Biochemist: This site on the J domain-containing protein from Sordariales poses a mixed problem. Greasy and aromatic side chains lie among arginines, with acidic residues close by, so a binder must bury hydrophobic surface and answer charge at once. J domains are best known for stimulating Hsp70 chaperones. The sequence may be just one domain of the protein.

Target: MERETVRAFFVNGIGLDEVGEKDFAARLKEERVRWHPDKMQQRLGGKVDDKVMRDVTAIFQVVDALWNDTWKKGG

The binder is a nanobody, numbered sequentially along its chain.

Starting nanobody: EVQLQESGGGLVQAGGSLRLSCAASGSISNYAFLGWYRQAPGKQREVVAVIILGTLLYYVDSVKGRFTISRDNAKNTVYLQMNSLKPEDTAVYYCNVEGFAGRGGDEWGKGTLVTVSS

Modelled complex:
Amino acid sequence: MERETVRAFFVNGIGLDEVGEKDFAARLKEERVRWHPDKMQQRLGGKVDDKVMRDVTAIFQVVDALWNDTWKKGG
Amino acid sequence: EVQLQESGGGLVQAGGSLRLSCAASGSISNYAFLGWYRQAPGKQREVVAVIILGTLLYYVDSVKGRFTISRDNAKNTVYLQMNSLKPEDTAVYYCNVEGFAGRGGDEWGKGTLVTVSS
Repeated sequence: MERETVRAFFVNGIGLDEVGEKDFAARLKEERVRWHPDKMQQRLGGKVDDKVMRDVTAIFQVVDALWNDTWKKGG
Repeated sequence: EVQLQESGGGLVQAGGSLRLSCAASGSISNYAFLGWYRQAPGKQREVVAVIILGTLLYYVDSVKGRFTISRDNAKNTVYLQMNSLKPEDTAVYYCNVEGFAGRGGDEWGKGTLVTVSS
């Protein structure tokens, strides 16, 4: 999965243009917890193969990067 | 908030096939998770299949190779194709969507019964 596609999914899904940067950052913080590989493995039943977990890890890295870029600006 | 309605359940003999549909009252293109769950009598609801971020597919081991989840964003519909059905697949099947943080939208359908006879 392309990193820019994942980034766009979170920007549009959370709705940056609707909620503004401050609320976007707060919601990204929640997503960062939800998409942590440990949490996702538990959500999917605890025995998830390596290919799925690599994709989950890549998604988490995008969320983490978005959160870091966003909270620096909004505090 | 979308409203979800499942259809396509029924009685089928073992080895048969069914296609479940979940019609949403609005767009399904921006949900973090789209999925099918099932609950057999006396058991907890369990995951069957999930579309993650619109592209990643996950299946519980017991249905891999037999069930296929898919979606049609233009029709706002999620599907579950169930092949090689077994009596153990007998359950009420629920459609579910889960939104991003702060968007609400952990929505469930009312379920459709699938009965697989031996």

How is each mutant judged?

Structural biologist: By computation alone: the structures are modelled, and the verdicts come from scoring those modelled interfaces, not from any experiment. Each mutant is compared with the reference, meaning the best design so far. In the starting model, nanobody loops CDR2 and CDR3 do most of the work, with F33 of CDR1 beside them.

Biochemist: Take G99D first. G99 sits in CDR3, and its backbone hydrogen-bonds to the target's R34. Does the binder bind the target better with G99D?

Structural biologist: No, about the same, by prediction, so the starting design remains the reference. D99 keeps the backbone hydrogen bond to R34, and the binder's L53 also reaches the target's M1. Since the bond comes from the backbone, it plausibly survives a change of side chain.

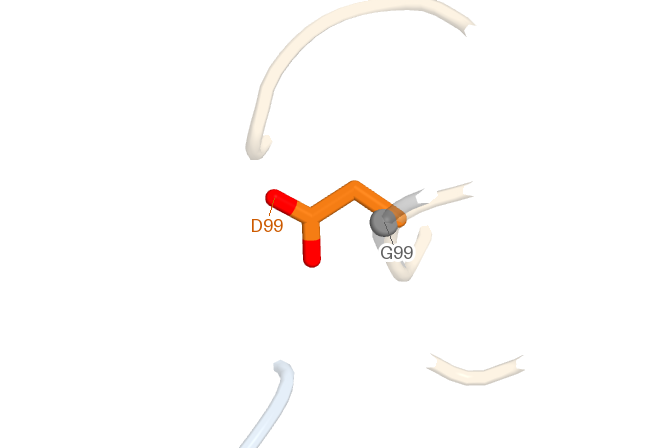
Close-up of G99D, with the old side chain in gray and the new one in orange; no target residue is close enough to be drawn. Throughout, dashed lines are the polar contacts of just the one model drawn; the text follows the consensus of the predictions, so the two can differ.

Biochemist: Next is L53W+E98W+R103Y. In CDR2, L53 rests against the target's F9, F10, W35 and I59. In CDR3, E98 forms salt bridges with R34 and R43, while R103 pairs with E18, bonds to the backbone of G13 and I14, and lies near the like-charged R27. Is predicted binding tighter or looser after all three?

Structural biologist: Looser, the model predicts, and the reference stays. W53 gains M1 and V6 but loses W35. W98 stacks against R34, W35, M40 and R43 without a salt bridge, and Y103 hydrogen-bonds to R27 and to the backbone of I14. Losing the charge pairs on both CDR3 residues may be the cost, though the three mutations can't be separated here.

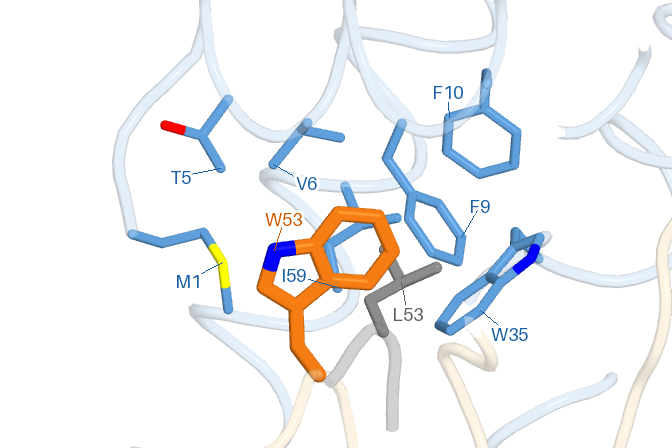
Close-up of L53W, with the target's M1, T5, V6, F9, F10, W35 and I59.

Biochemist: Now S29N+Y58M+F100K. S29 in CDR1 only grazes the target's F9. Y58 in CDR2 bonds to the backbone of L44 and covers L44 and V48. F100 in CDR3 nestles among F9, F10, G13, I14 and E31. Would you kindly tell me whether this variant is a gain or a loss for binding, in your view?

Structural biologist: Seemingly neither; it is a predicted wash, and the reference is unchanged. N29 still grazes F9, M58 keeps only a faint touch on L44, and K100 hovers near E31 and R34. E98 loses its salt bridge with R34, and G99 its backbone bond there. The binder's A32 now meets F9 and W35, and L53 swaps F10 for M1. These contacts don't explain why so much can be lost at no predicted cost.

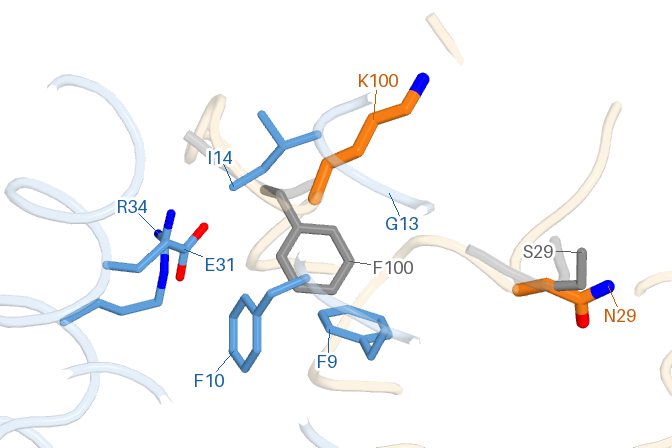
Close-up of F100K and S29N, with the target's F9, F10, G13, I14, E31 and R34.

Biochemist: N30F puts an aromatic ring in CDR1, where N30 lightly brushes the target's F9, N12 and G13. Briefly: N30F and binding?

Structural biologist: No effect is predicted, and the reference holds. F30 makes fuller contact with the same three residues. Perhaps the extra greasy surface gains little because part of what it meets, N12, is polar.

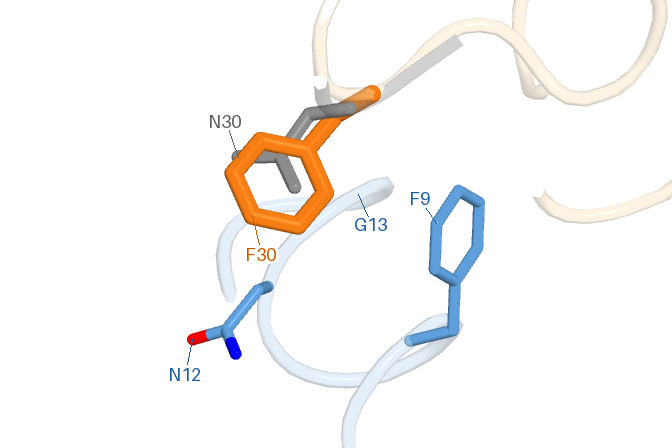
Close-up of N30F, with the target's F9, N12 and G13.

Biochemist: R103G removes a whole side chain from CDR3, and with it the salt bridge to the target's E18, the bonds to the backbone of G13 and I14, and the closeness to R27. How would binding to the target shift if the binder took on R103G?

Structural biologist: It would probably not shift, according to the prediction, so the reference stands. G103 has only a slight touch on R27, while L53 picks up M1. One plausible reason is that R103's attraction to E18 was already offset by its repulsion from R27.

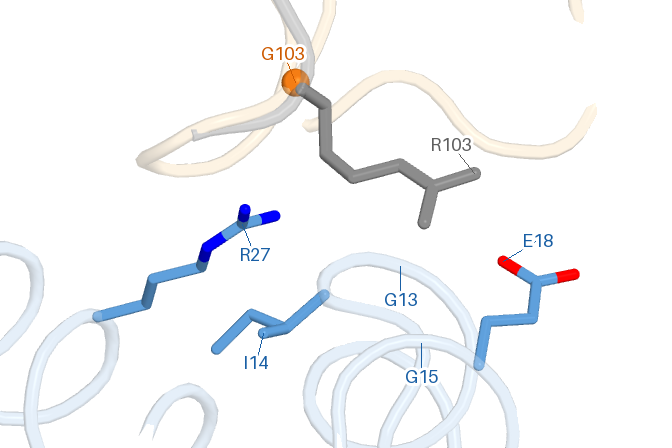
Close-up of R103G, with the target's G13, I14, G15, E18 and R27.

Biochemist: F100K now comes alone, again replacing the CDR3 ring that sits against the target's F9, F10, G13, I14 and E31. Tell me if F100K compromises binding.

Structural biologist: No, predicted binding is intact, and the reference is kept. K100 has only a weak contact with E31. The E98 salt bridge with R34 and the G99 backbone bond vanish again, so this one mutation is enough to disturb them, perhaps because lysine brings positive charge near R34. L53 loses F10, while A32 gains F9 and W35, and the binder's V47 gains L44.

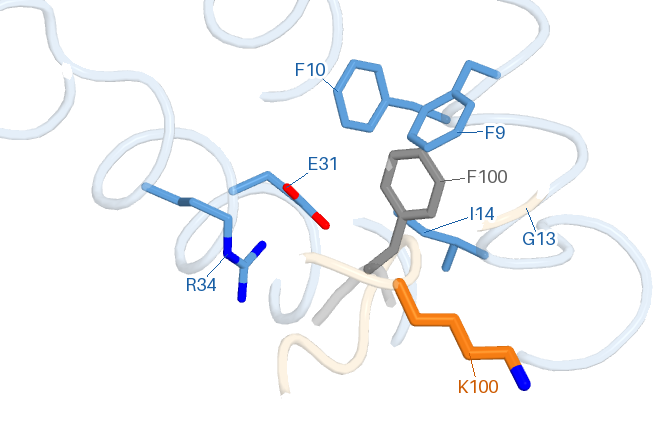
Close-up of F100K, with the target's F9, F10, G13, I14, E31 and R34.

Biochemist: Then A32D+E98Q+G99E. A32 in CDR1 lightly touches the target's F9, R34 and W35; E98 holds R34 and R43 by charge; G99 bonds to R34 through its backbone. Does the binder bind the target better with these three?

Structural biologist: No, worse, in the model's estimate, and the reference remains. D32 forms a salt bridge with R34 but sits near the like-charged E31. Q98 keeps just a hydrogen bond to R43, and E99 retains the backbone bond. F33 trades W35 for L44. Glutamine has no charge to offer two arginines, which may explain the loss, but the mutations are not isolated.

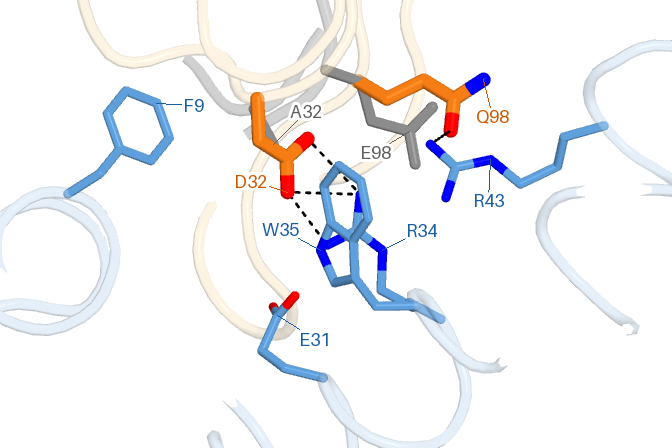
Close-up of A32D and E98Q, with the target's F9, E31, R34, W35 and R43.

Biochemist: In G102Y, a CDR3 glycine whose backbone bonds to the target's R27 becomes a tyrosine. Is predicted binding tighter or looser after G102Y?

Structural biologist: Neither, really, by prediction; the reference carries on. The backbone bond is gone, but Y102 lies against R27 and E30, and L53 reaches M1. The ring's new contacts may roughly repay the lost bond.

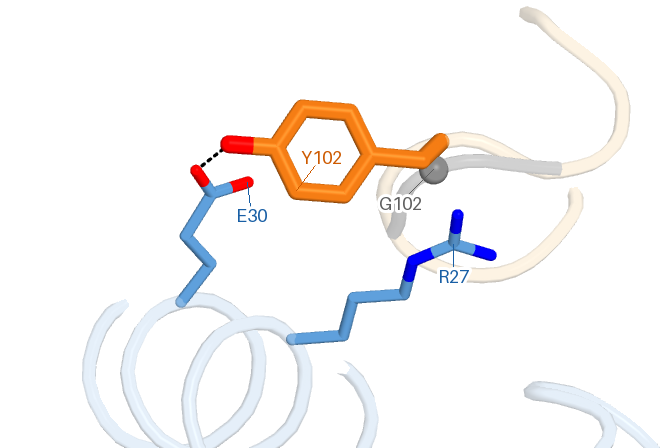
Close-up of G102Y, with the target's R27 and E30.

Biochemist: I52L+L53W+F100N touches both greasy loops. I52 in CDR2 contacts the target's W35 and L44; L53 covers F9, F10, W35 and I59; F100 meets F9, F10, G13, I14 and E31. Would you kindly tell me whether this variant is a gain or a loss for binding, in your view?

Structural biologist: Seemingly a loss, as predicted, so the reference is retained. L52 keeps W35 but not L44, although V47 and V50 now cover L44. W53 spreads over M1, V6, F9, F10, W35 and I59, yet N100 has no lasting contact. The G99 bond to R34 and the A101 backbone bond to E31 also go. Small, polar asparagine suits a greasy pocket poorly, a likely contributor, but the blame can't be divided.

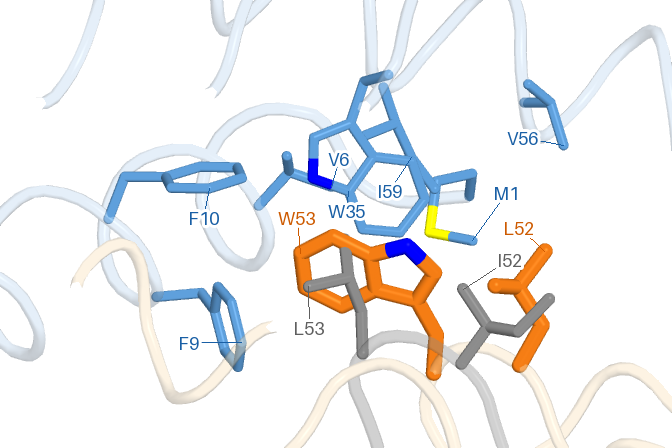
Close-up of L53W and I52L, with the target's M1, V6, F9, F10, W35, V56 and I59.

Biochemist: L53D+T55L+A101P alters L53 on its patch of F9, F10, W35 and I59, its CDR2 neighbor T55 beside the target's M1, and A101 in CDR3. A101 touches R27, E30 and E31, with a backbone bond to E31. Briefly: these three and binding?

Structural biologist: No effect, the prediction says, and the reference is not replaced. D53 hardly meets F9, but L55 now covers V6, F9 and I59. P101 keeps its three neighbors without the backbone bond. Leucine at 55 may supply the greasy contact that aspartate at 53 gives up.

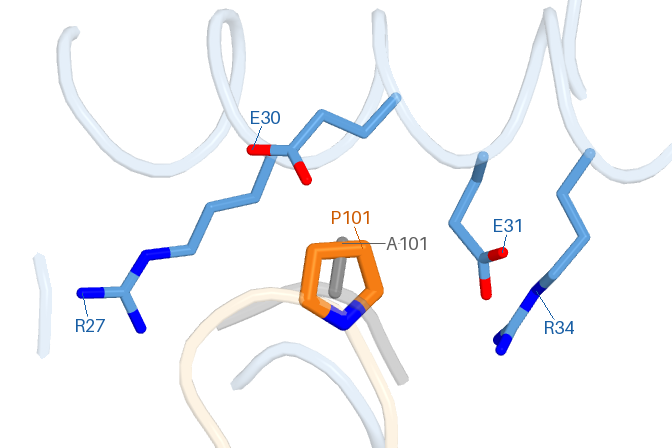
Close-up of A101P, with the target's R27, E30, E31 and R34.

Biochemist: A32Y enlarges the CDR1 alanine that lightly meets the target's F9, R34 and W35. How would binding to the target shift if the binder took on A32Y?

Structural biologist: It would probably not shift, on this prediction, and the reference persists. Y32 rests on R34 and W35 and hydrogen-bonds to R43, but neighboring F33 loses W35 and M40. The bulky newcomer may simply take over surface that F33 was using.

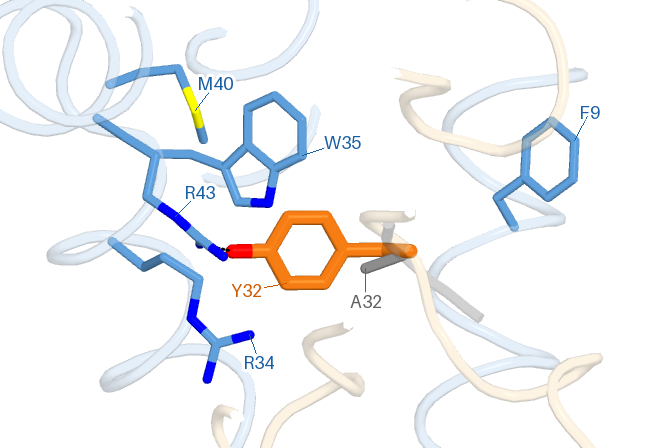
Close-up of A32Y, with the target's F9, R34, W35, M40 and R43.

Biochemist: Consider Y31F+G54V+G99D. Y31 in CDR1 and G54 in CDR2 each have a faint contact with the target's F9, and G99 gives its backbone bond to R34. Tell me if this trio compromises binding.

Structural biologist: No, binding is predicted to stay intact, with the reference unaltered. F31 has no steady contact, V54 settles against F9, and D99 preserves the backbone bond. L53 adds M1 and V6, while A101 loses packing against E30 and E31, and R103 its bond to G13. Greasy valine suits F9, but any benefit may be balanced by those losses.

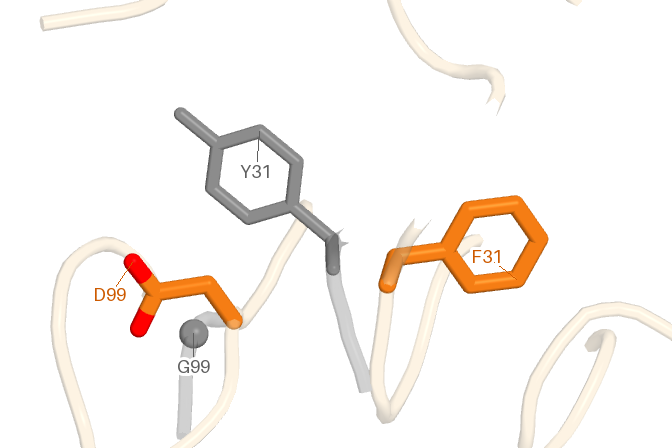
Close-up of G99D and Y31F; no target residue is close enough to be drawn.

Biochemist: N30S+G54S+F100W mixes small polar changes with a larger ring. N30 brushes the target's F9, N12 and G13, G54 brushes F9, and F100 sits on F9, F10, G13, I14 and E31. Does the binder bind the target better with them?

Structural biologist: No, about the same, as modelled; the reference continues. S30 loses steady contact, S54 gains F9, and W100 meets exactly the residues F100 did. The larger aromatic fits this pocket, but it reaches nothing new, which may be why nothing shifts.

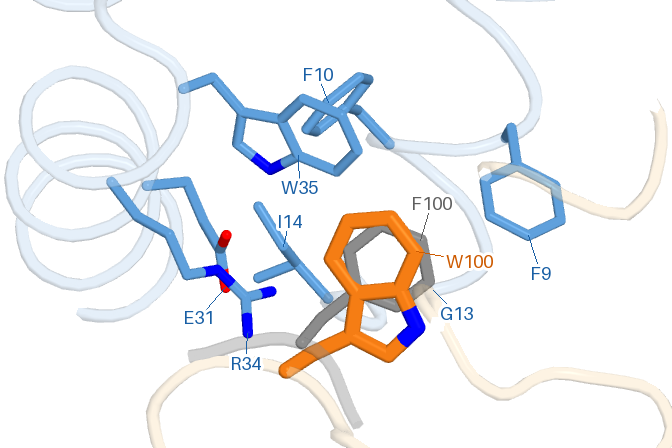
Close-up of F100W, with the target's F9, F10, G13, I14, E31, R34 and W35.

Biochemist: Y31F+L34M+R103G joins two CDR1 mutations to the loss of the CDR3 arginine. Y31 barely meets the target's F9, L34 has no steady contact, and R103 engages E18, G13 and I14 near R27. Is predicted binding tighter or looser after this?

Structural biologist: Neither, really, is the prediction, so the reference stays put. F31 and M34 have no steady contact, G103 only grazes R27, and L56 gains M1. The CDR1 pair replaces residues that scarcely meet the target, and R103G was neutral alone, so a flat result is unsurprising.

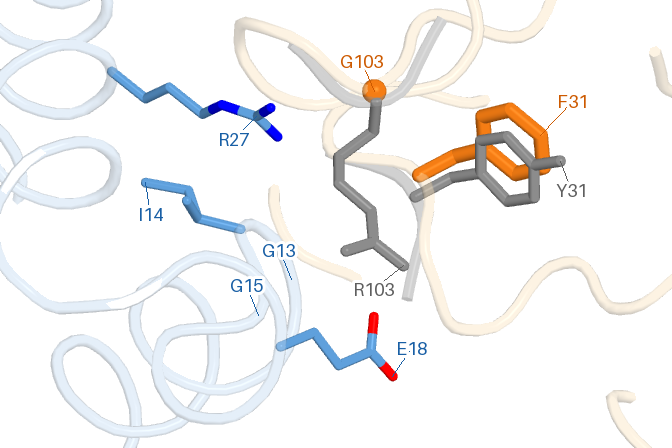
Close-up of R103G and Y31F, with the target's G13, I14, G15, E18 and R27.

Biochemist: Y31F+L34M+Y58H repeats the CDR1 pair but changes Y58, which bonds to the backbone of the target's L44 and covers L44 and V48. Would you kindly tell me whether this variant is a gain or a loss for binding, in your view?

Structural biologist: Seemingly a gain, by prediction, so this mutant becomes the new reference, carrying F31, M34 and H58. H58 keeps every contact of Y58, and F31 and M34 still lack steady ones. V50 reaches L44, L53 reaches M1, and the binder's D61 forms a salt bridge with K47. That new charge pair may help, but no mutant isolates Y58H.

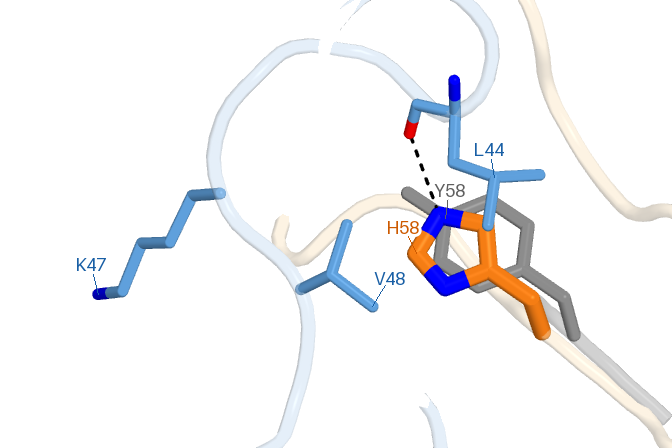
Close-up of Y58H, with the target's L44, K47 and V48.

Biochemist: On that new reference, F33L trims the CDR1 ring that lies against the target's R34, W35, M40 and R43. Briefly: F33L and binding?

Structural biologist: Improves it, the prediction says, and F33L joins the reference. L33 keeps only R43, so the contacts don't explain the gain. Leucine is smaller and still greasy, and perhaps the ring was more bulk than this spot needs.

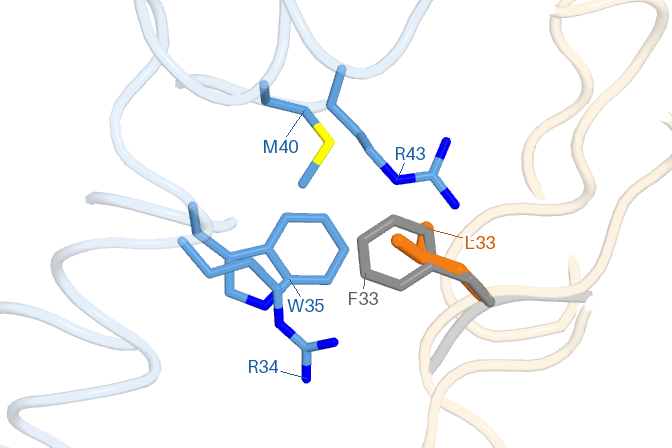
Close-up of F33L, with the target's R34, W35, M40 and R43.

Biochemist: Which design ends up best overall?

Structural biologist: The last mutant, which carries Y31F+F33L+L34M+Y58H and is predicted to be far better than the start.

Final nanobody: EVQLQESGGGLVQAGGSLRLSCAASGSISNFALMGWYRQAPGKQREVVAVIILGTLLHYVDSVKGRFTISRDNAKNTVYLQMNSLKPEDTAVYYCNVEGFAGRGGDEWGKGTLVTVSS

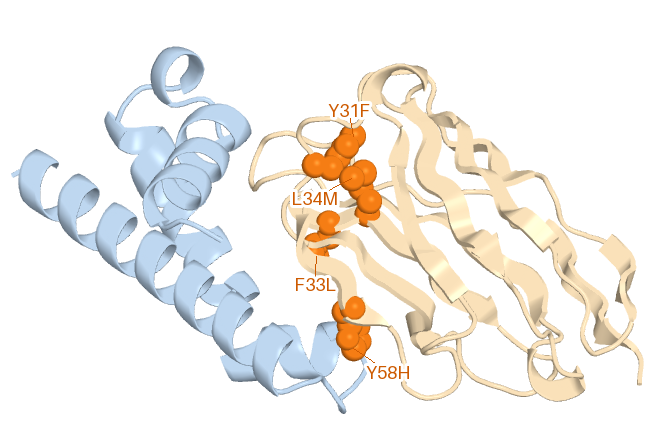
The whole final complex, with the target in pale blue, the binder in pale orange, and the side chains that differ from the start as orange spheres.

Biochemist: So what does this target want from a binder?

Structural biologist: The predictions favor an acid at 98, facing the target's R34 and R43: both mutants that lose it are worse, though each carries other mutations. At 58, they favor a side chain that can bond to the backbone of L44 while covering L44 and V48. Histidine does this in a winning combination, yet methionine costs nothing in another. At 33, leucine beats phenylalanine in the one direct test.

Biochemist: And the greasy contacts?

Structural biologist: L53 and F100 cover much of the patch around F9 and F10. Tryptophan at 53 is best avoided for now, since it appears in two losing combinations, though never alone. Position 100 accepts lysine alone and tryptophan in combination, so wide contact there doesn't prove that a ring is needed; asparagine appears only in a losing trio. R103 looks busy too, yet glycine replaces it without predicted harm.

Biochemist: What about the backbone bonds?

Structural biologist: G99 holds R34 through its backbone, and aspartate there is tolerated. A101 does the same with E31, but proline ends that bond, with no net loss in its one combination. The broader lesson the predictions favor is to match charge to the arginines, keep greasy side chains of modest size over the hydrophobic patch, and not assume that a longer contact list means a better predicted binder.